# Antibody variants against a PemK-like protein

The target was a PemK-like protein. Its site consisted largely of loops, with contributions from strands and a short helix, and mixed acidic side chains with basic ones.

Target sequence: MLISFLRKILGGPTEAPTRSGVSKKPAAPRPPAPQPRPPRHLPTRDRGRTIDYAPDLDGDADPGEIVWTWVPYEDDPSQGKDRPVLVVGRDGRTLLGLMLSSQSERDGQRNWLALGAGDWDRTQRPSWIRLDRVLEVDEDGIRREGAILDRDRFNRVAATLRSEYGWA

Starting antibody Fv: VH: EVQLVQSGAEVKKPGSSVKVSCKASGGTSTYYIISWVRQAPGQGLEWMGAIDLYYGDINYAQKFQGRVTITADESTSTAYMELSSLRSEDTAVYYCARSIDDENPPIYWGQGTLVTVSS VL: NFMLTQPHSVSESPGKTVTISCTRSSGDIVGYDVQWYQQRPGSAPTTVIYENNKRPSGVPDRFSGSIDSSSNSASLTISGLKTEDEADYYCQSYDGINKEYIFGGGTKLTVL

Backbone model:
């Protein structure tokens, strides 16, 4: 498990090289960073893309990585749930992900796929993945812990997205 | 605010069927579950089954498998529960209840529908 | 199916604190979320706790829920008891084997 050396997020934007001779005046304050947008649910068929397994614990979350994000309830936004999400694509800084659940009532239901246990759950509970809705998640609004879905299980998800939800 | 309004009380003969409706309103989510729960006079709550209102996926409690049919009309946000081959022990208040999202158990409750089964 | 066992009745004076237990007979209580429902006489149930310890909007913060893995139980705690808290209380959890929601037998709370 080689997770720890890649968990440091690189600090803010790469700074331009400082020119020689700049005066002692303080640099102008930076604008505040934009706040991440809340995750947005979309039908998986409506957001179809090419899906390729590419987990690399670099500076950006890539397909195959499991990340965490807070998802407010639509009908009670004062409450919500921290959700593990399998990254399956991206559109610039917007991640496309599928939510995982540990609730076994989903076993055998249409639009859910059993994944089994993995490093995204310290208690090693089995998980199911929801296939029929994708989350659009601002990359700045995620927490990364370095969990990766193995290629074989990712390939089953990808095959189902291609055959049943119009992905490439 | 989420509201669930159920159809009115019914009196039925043994061997007949009853169909109770549950109309959901007031929420913004389209991804939730409607459960059916009954309560016989002086007794506790008993889960009968549930439907995902958007996709129509259905689960039944084993006790009611074969006698209960749960359906939904997404266009009117209405769920239905039909219980067949009624017996006197099916006399109960029947509740619908809605989840807060597509994973959670019942959170919002309807007012209840009394079904009386008598000869 | 497992059972959720609750005391048949509990009573306490206004202003005091009561705790209602909910013990799971087989399988681990921590494996699935526990809900608590309040039912006043003649009324539909309302949810006072979901997902072990969350309160729906409008439920006072004197209602709280907790899980104890060592006793395989959940608890509903009501502090600052008021006469309007007199009701039946049901816990509920999920049976992952039979894929059903299971309710406890209910507890009648009397506020004396």
């Amino acid at each position: 498990m080689l997770i720890s050396f890649l968990r440091k997020i690189l600090g803010g934007p790469t700074e331009a090289p400082t020119r020689s001779g700049v005066s002692k005046k303080p640099a102008a304050p930076r604008p505040p960073a934009p706040q991440p947008r809340p995750p947005r649910h979309l039908p998986t068929r409506d957001r179809g893309r090419t899906i390729d397994y590419a987990p690399d614990l670099d500076g950006d979350a890539d397909p195959g990585e499991i990340v965490w994000t807070w998802v407010p309830y639509e009908d009670d936004p004062s409450q919500g749930k921290d959700r593990p999400v399998l990254v399956v694509g991206r559109d610039g800084r917007t991640l496309l992900g599928l939510m995982l659940s540990s609730q076994s009532e989903r076993d055998g239901q249409r639009n859910w796929l059993a994944l089994g246990a993995g490093d995204w759950d310290r208690t090693q509970r089995p998980s199911w993945i929801r296939l029929d809705r994708v989350l659009e998640v601002d990359e700045d609004g995620i927490r990364r812990e370095g969990a990766i879905l193995d290629r074989d299980r990712f390939n089953r998800v990808a095959a189902t997205l291609r055959s049943e939800y119009g992905w490439a | 605010e989420v509201q669930l309004v159920q159809s009115g009380a019914e009196v039925k003969k043994p061997g007949s069927s009853v169909k109770v409706s549950c109309k959901a309103s007031g929420g913004t989510s389209t991804y939730y579950i409607i459960s059916w729960v009954r309560q016989a006079p002086g007794q506790g709550l008993e889960w009968m089954g549930a439907i995902d209102l958007y996709y129509g996926d259905i689960n039944y409690a084993q006790k009611f498998q074969g006698r209960v049919t749960i359906t939904a009309d997404e266009s009117t946000s209405t769920a239905y529960m039909e219980l067949s081959s009624l017996r006197s022990e099916d006399t109960a208040v029947y509740y619908c209840a809605r989840s807060i999202d597509d994973e959670n158990p019942p959170i919002y409750w309807g007012q209840g529908t009394l079904v009386t089964v008598s000869s | 199916n497992f059972m959720l066992t609750q005391p048949h009745s509990v009573s306490e004076s206004p202003g005091k604190t009561v705790t209602i237990s909910c013990t799971r007979s087989s399988g681990d209580i921590v494996g699935y979320d526990v809900q608590w429902y309040q039912q006043r006489p003649g009324s539909a149930p309302t949810t006072v706790i979901y997902e072990n310890n969350k309160r729906p909007s409008g439920v006072p913060d004197r209602f709280s829920g907790s899980i104890d893995s060592s006793s395989n139980s959940a608890s509903l705690t009501i502090s600052g008891l008021k006469t309007e808290d007199e009701a039946d209380y049901y816990c509920q959890s999920y049976d992952g084997i039979n894929k059903e929601y299971i309710f406890g037998g209910g507890t009648k709370l009397t506020v004396l």

All structures and changes in binding described here were computed, not measured. Numbering is sequential along each chain; antibody residues are marked VH or VL, and unmarked residues belong to the target.

At the start, VH Asp102 and VH Glu103 in CDR-H3 formed salt bridges with the target's basic residues, while VH Arg98 paired with Asp75. CDR-H1 lay against Glu74 and Asp75, CDR-H2 reached Arg110, and CDR-L3 met Ser104 and Glu105.

## CDR-H3 and CDR-L2

The first mutant combined VH E103L with VL K54H, and predicted binding was stronger. The glutamate had formed salt bridges with Lys81 and Arg83, whereas leucine only grazed Arg83 and its neighbours. VL Lys54 had hydrogen-bonded to the Gly80 backbone, and histidine found no lasting partner. The antibody shifted, but the contacts offered no clear explanation for the gain. Both replacements were carried forward.

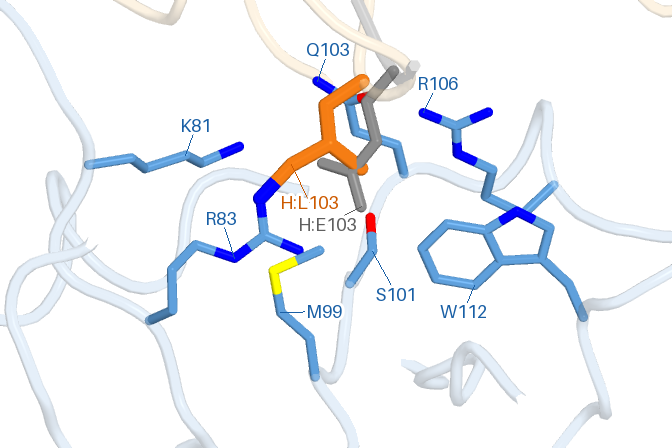
VH E103L, with the old side chain gray, the new one orange, and target residues including Lys81, Arg83 and Trp112 blue. Throughout, dashed lines are the polar contacts of just the one model drawn; the description keeps to bonds found in a majority of the models.

With VH D102R and VL N52L, predicted binding was much weaker than for the best design so far. VH Asp102 had paired with Arg130, while VL Asn52 had no steady contact. The mutant could not be placed reliably. Repulsion between arginines was a plausible cause, although neither replacement was tested alone.

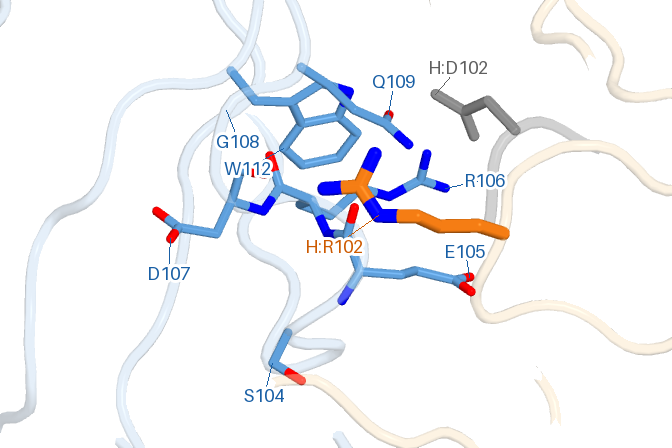
VH D102R laid onto the earlier pose, near target Arg106, Asp107 and Trp112.

The combination of VH D57N, VH L103A, VL Y32R and VL N53S was strongly disfavored by the calculation. It removed the charge that had paired with Arg110, shortened the leucine near Arg83 and replaced a ring resting against Ser104. No dependable complex emerged, and these effects could not be separated.

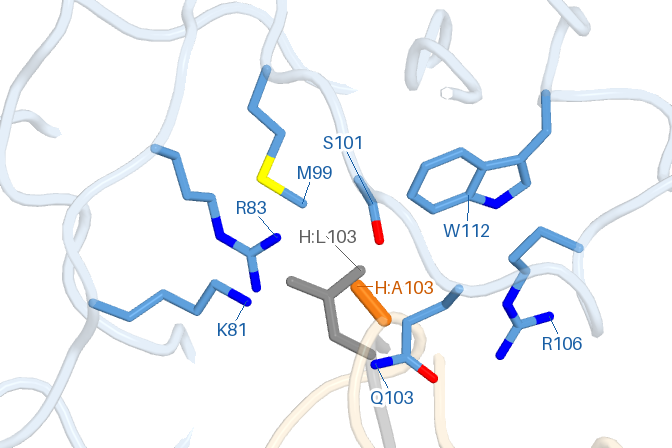
VH L103A beside target Arg83, Met99, Gln103 and Arg106.

Reverting VL H54K alone made predicted binding much weaker and left the antibody's position uncertain. Histidine therefore mattered, at least alongside VH Leu103, although it had no persistent target contact to explain why.

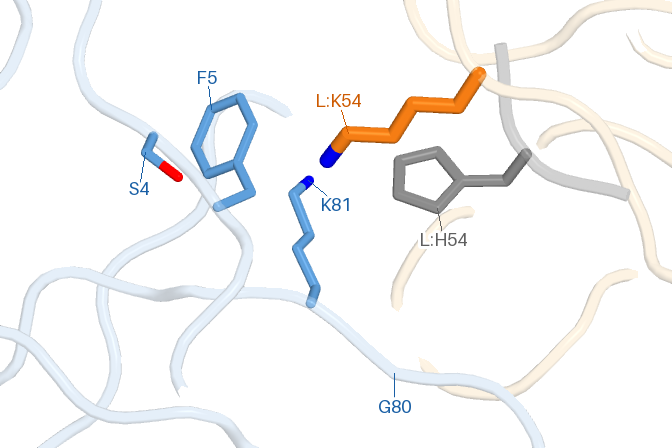
VL H54K with target Ser4, Phe5, Gly80 and Lys81.

## CDR-H3 and the surrounding loops

VH Y31P was heavily disfavored in the calculation. This CDR-H1 tyrosine had rested against Arg133, a good partner for an aromatic ring, and the mutant had no well-defined pose. Proline may have both removed that packing and distorted the loop.

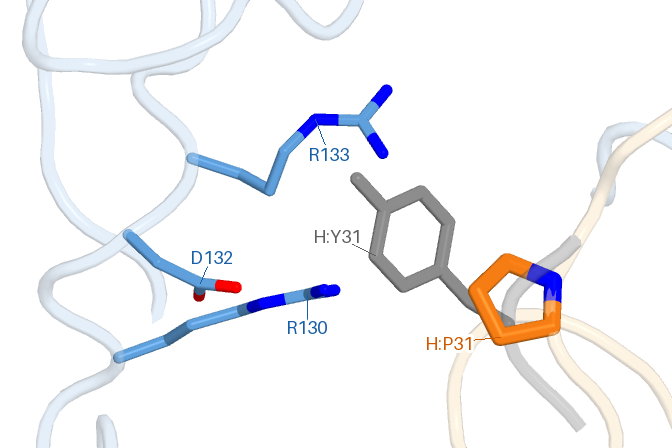
VH Y31P superimposed on the earlier pose, with target Arg130, Asp132 and Arg133.

For VL N52W, predicted binding was far weaker. The asparagine had no regular target partner, and the mutant gave no trustworthy complex to inspect. Both leucine and tryptophan here had appeared in disfavored mutants, suggesting that this part of CDR-L2 suited a small polar residue.

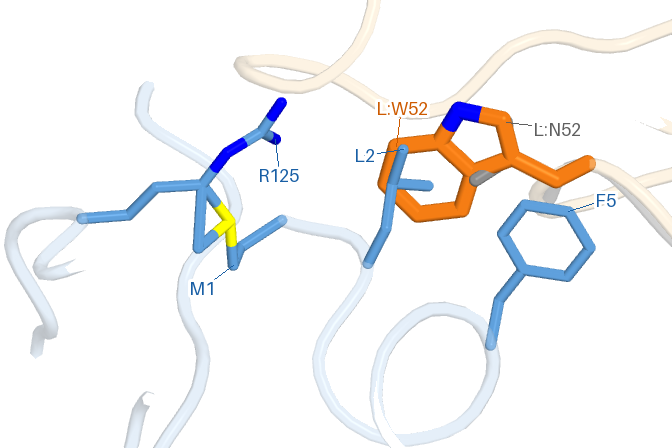
VL N52W on the earlier pose, near target Met1, Leu2, Phe5 and Arg125.

Together, VH T30R, VH L103E, VH N104P and VL G31F were favored by the calculation. In a shifted pose, the restored VH Glu103 lay against Tyr73 and Glu74, hydrogen-bonding to the latter's backbone despite their like charges. VH Pro104 packed against Tyr73, whereas the asparagine had bonded to Arg106. VL Phe31 brushed Ser104 and Arg125, where glycine had made no steady contact, and neither residue at VH position 30 engaged the target. Elsewhere, VH Asp101 gained a salt bridge with Arg106. Proline may have stiffened the loop, but no single replacement could be credited. All four entered the best design so far.

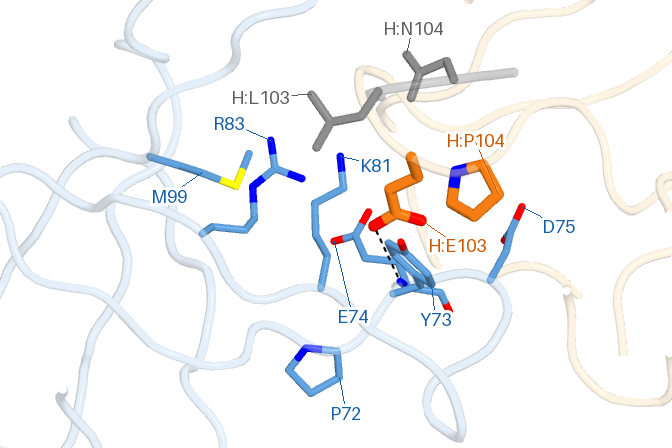
VH L103E and N104P with target residues including Tyr73, Glu74, Lys81 and Arg83.

Predicted binding weakened with VH I107P. Neither side chain held on to the target, but the pose moved and VH Asp102 lost a backbone hydrogen bond with Arg83. Proline at the base of CDR-H3 may have changed how the loop was presented.

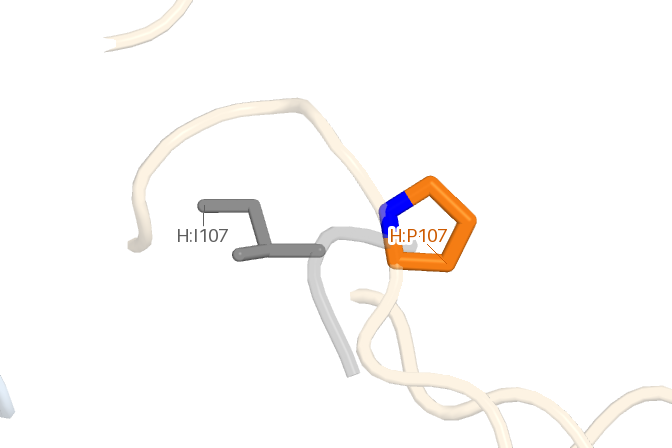
VH I107P, with the old binder laid onto the new pose and no target residue close enough to draw.

A mutant carrying VH S29I, VL Y32I, VL S57Y and VL Y94F had much weaker predicted binding. VH Ser29 had hydrogen-bonded to Glu74, and VL Ser57 to Asp76 and Ser78, while the tyrosines had covered Ser104 and Glu105. Losing small hydrogen-bond donors beside the acidic loop may have hurt, but the new arrangement was too uncertain to tell.

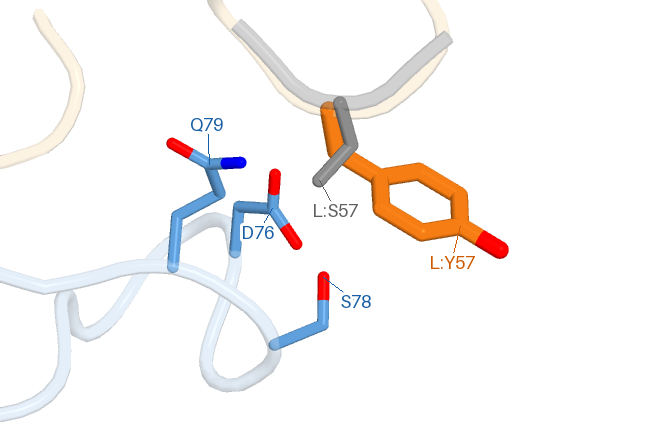
VL S57Y placed on the earlier pose, beside target Asp76, Ser78 and Gln79.

VH Y55D, VH D101R, VH D102E and VL F31T were, as a set, strongly disfavored by the calculation. Both aspartates had paired with Arg106, and VH Tyr55 had lain against Arg110 and Asn111 while bonding to Asp132. No reliable pose remained. Arginine facing Arg106 and aspartate facing Asp132 could each have introduced repulsion.

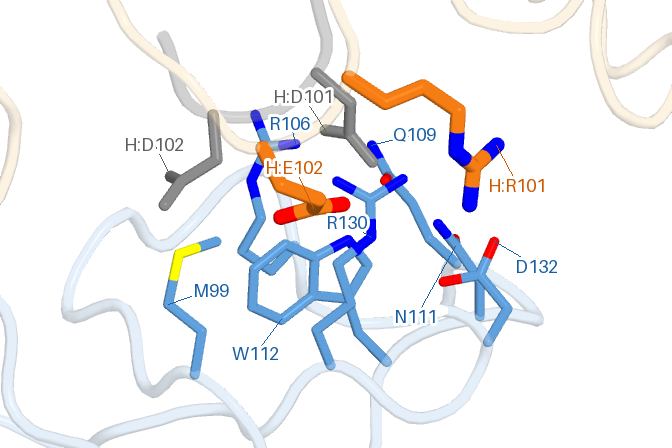
VH D102E and D101R on the earlier pose, near target Arg106, Asn111, Trp112 and Arg130.

Introducing VH I100H, VH E103W, VL Y94H and VL K99R weakened predicted binding greatly. The original VH residues had contacted the stretch from Tyr73 to Asp75, VL Tyr94 had leaned on Glu105, and VL Lys99 had paired with Asp107. The bulky tryptophan may have crowded the interface, though without a credible complex this remained a guess.

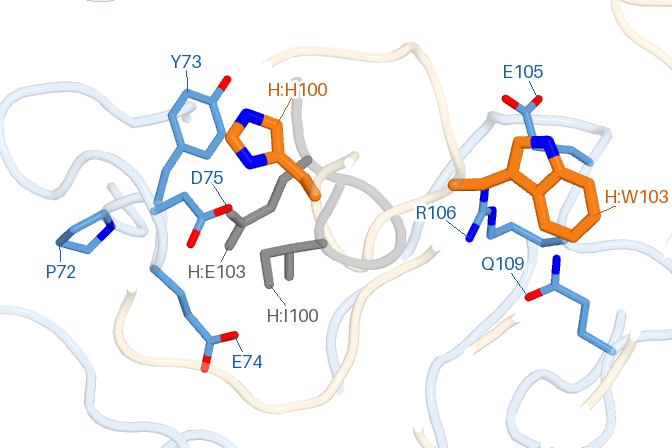
VH E103W and I100H overlaid on the earlier pose, with target Tyr73, Glu74, Asp75 and Arg106.

## CDR-L3 and CDR-H1

With VL G96D alone, predicted binding was much stronger. Glycine had made no steady contact, and aspartate only skimmed Ser104, too little to explain the gain directly. The pose shifted, however: VH Thr28 and VH Ser29 recovered backbone hydrogen bonds with Asp75, while VH Asp101 left Arg106 and Asn111. The aspartate may have acted indirectly, by restricting CDR-L3 or adding negative charge opposite an arginine-rich site. This mutant became the best design so far.

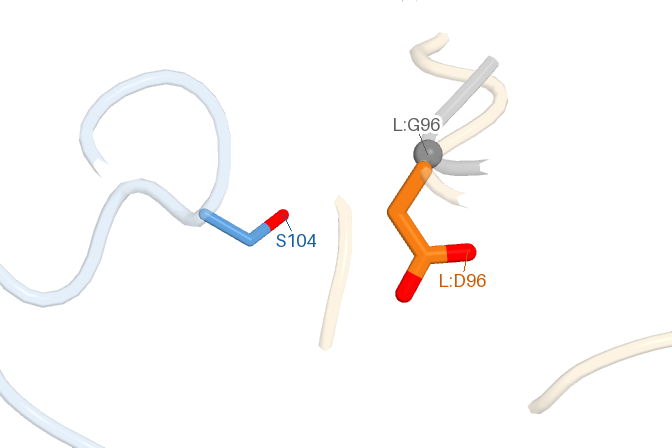
VL G96D beside target Ser104.

The pair VH S29Y and VL Y94R was disfavored by the calculation. VH Tyr29 kept the backbone bond with Asp75 and added contacts with Glu74 and Arg130. VL Arg94 bonded to Ser104 and formed a salt bridge with Glu105, where tyrosine had packed against both. Meanwhile, packing was lost between VH Thr28 and Glu74, VH Tyr31 and Arg133, and VH Tyr55 and Asn111. Those losses may have outweighed the new polar contacts.

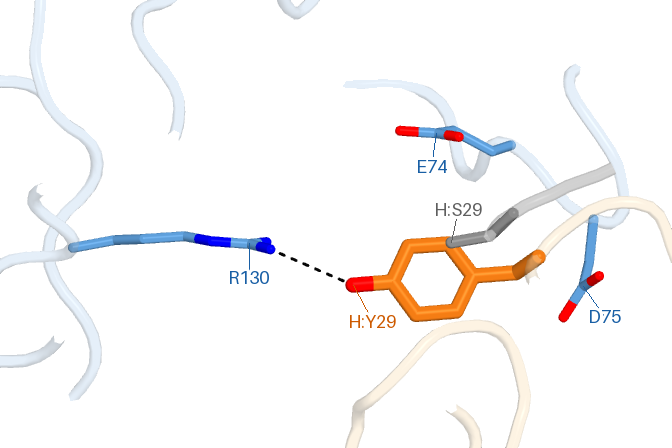
VH S29Y with target Glu74, Asp75 and Arg130.

## The acidic tip of CDR-H3

Combining VH D57T, VH E103D, VH P104G and VL Y94F gave far weaker predicted binding. Threonine lost the salt bridge with Arg110. The shorter VH Asp103 kept salt bridges with Arg83 and Arg106 but not Lys81. Glycine gave up nearly all of proline's packing against Gln103, Glu105 and Arg106, and VL Phe94 no longer lay against Ser104. Any of these losses, or a looser loop, could have contributed.

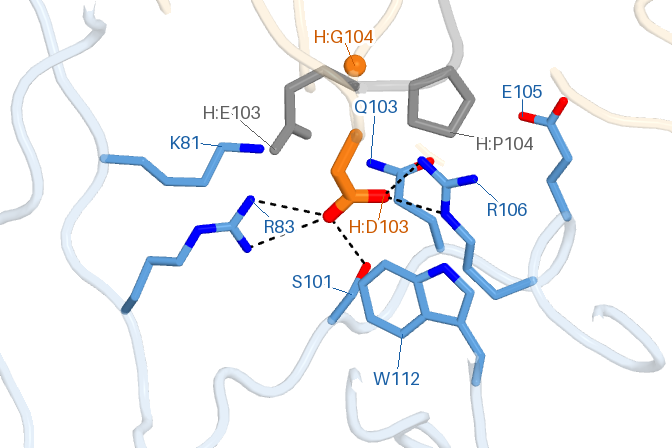
VH E103D and P104G among target Lys81, Arg83, Gln103, Glu105 and Arg106.

For VH S99N, VH E103D, VL F31L and VL R55L together, predicted binding was weaker. In a shifted pose, VH Asp103 retained the salt bridges with Lys81, Arg83 and Arg106 but lacked glutamate's hydrogen bond to Gln103. VL Leu31 made a backbone hydrogen bond with Arg125 in place of the ring's packing. The other two positions remained marginal, near Asp75 and Gln79. The shorter acid or the missing ring may have been responsible.

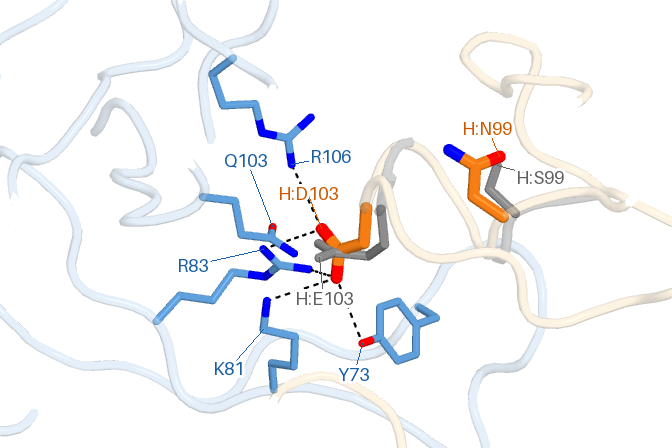
VH E103D and S99N with target Tyr73, Lys81, Arg83, Gln103 and Arg106.

On its own, VH D101S was sharply disfavored in the calculation. The aspartate had packed against Tyr73 and Glu74 and hydrogen-bonded to the backbone of Glu74 and Asp75, despite their negative charges. Serine instead bonded to Arg106 and Arg130 as the antibody moved, and VH Ile100 came away from Tyr73. The aspartate's grip on the backbone apparently outweighed the nearby repulsion.

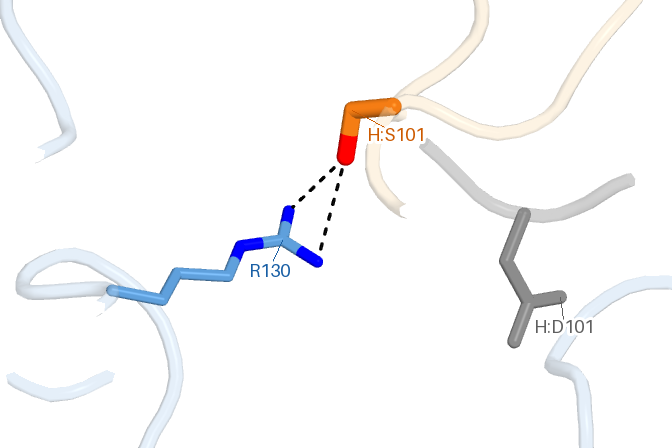
VH D101S near target Arg130, with the old binder laid onto the new pose.

Pairing VH D101K with VL K99R made predicted binding much weaker. Lysine might have seemed a natural partner for Glu74 and Asp75, but it bonded to Gln109 in an altered pose, and VH Glu103 lost its salt bridge with Lys81. VL Arg99 turned a glancing contact with Asp107 into a hydrogen bond to its backbone. Given the serine result, losing VH Asp101 was the likelier cause.

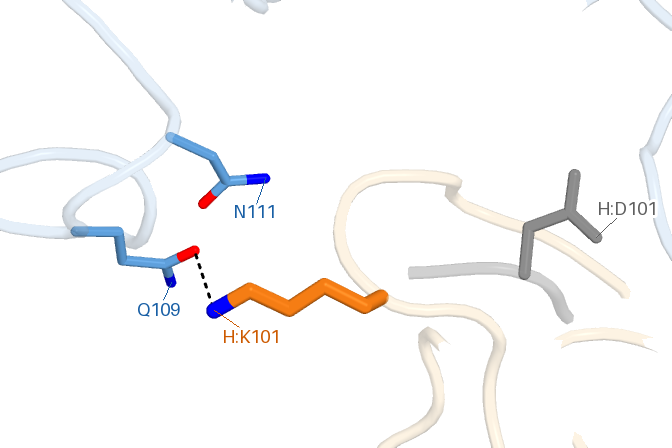
VH D101K near target Gln109 and Asn111, with the old binder superimposed on the new pose.

## The interface as a whole

The best design overall was the mutant that added VL G96D to the retained VH T30R, VH N104P, VL G31F and VL K54H, with VH position 103 back at glutamate. Its predicted binding was much stronger than that of the start, and its interface was modelled with confidence.

Final sequence: VH: EVQLVQSGAEVKKPGSSVKVSCKASGGTSRYYIISWVRQAPGQGLEWMGAIDLYYGDINYAQKFQGRVTITADESTSTAYMELSSLRSEDTAVYYCARSIDDEPPPIYWGQGTLVTVSS VL: NFMLTQPHSVSESPGKTVTISCTRSSGDIVFYDVQWYQQRPGSAPTTVIYENNHRPSGVPDRFSGSIDSSSNSASLTISGLKTEDEADYYCQSYDDINKEYIFGGGTKLTVL

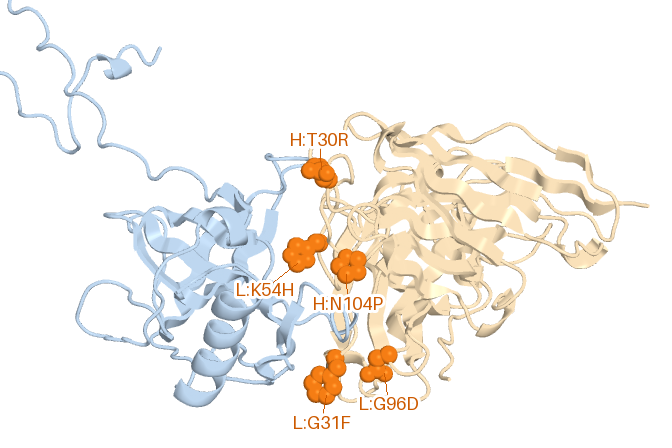
The final complex, with the target pale blue, the binder pale orange and side chains that differ from the start as orange spheres.

Against this target, the predictions favored an acidic CDR-H3 tip: VH Asp101 on the backbone of Glu74 and Asp75, VH Asp102 paired with Arg106 and Arg130, and VH Glu103 reaching Lys81, Arg83 and Arg106. The last of these was less strictly required, since leucine also appeared in a favored mutant. Complementary charges continued around the tip, with VH Asp57 at Arg110, VH Arg98 at Asp75 and VL Glu51 at Lys81.

Rings supplied much of the packing, notably VH Tyr31 against Arg133, VH Tyr55 against Arg110, VL Phe31 against Arg125, and VH Pro104 and VL Tyr94 along the short helix. The calculation also favored VL Asp96 and, where tested, VL His54, despite little direct contact.

The predictions argued against replacing VH Asp101, putting proline at VH positions 31 or 107, or adding bulk at VL position 52. Less certainly, because other replacements came with them, they disfavored reversing the charge of VH Asp102, shortening VH Glu103, neutralizing VH Asp57 and replacing VL Tyr94.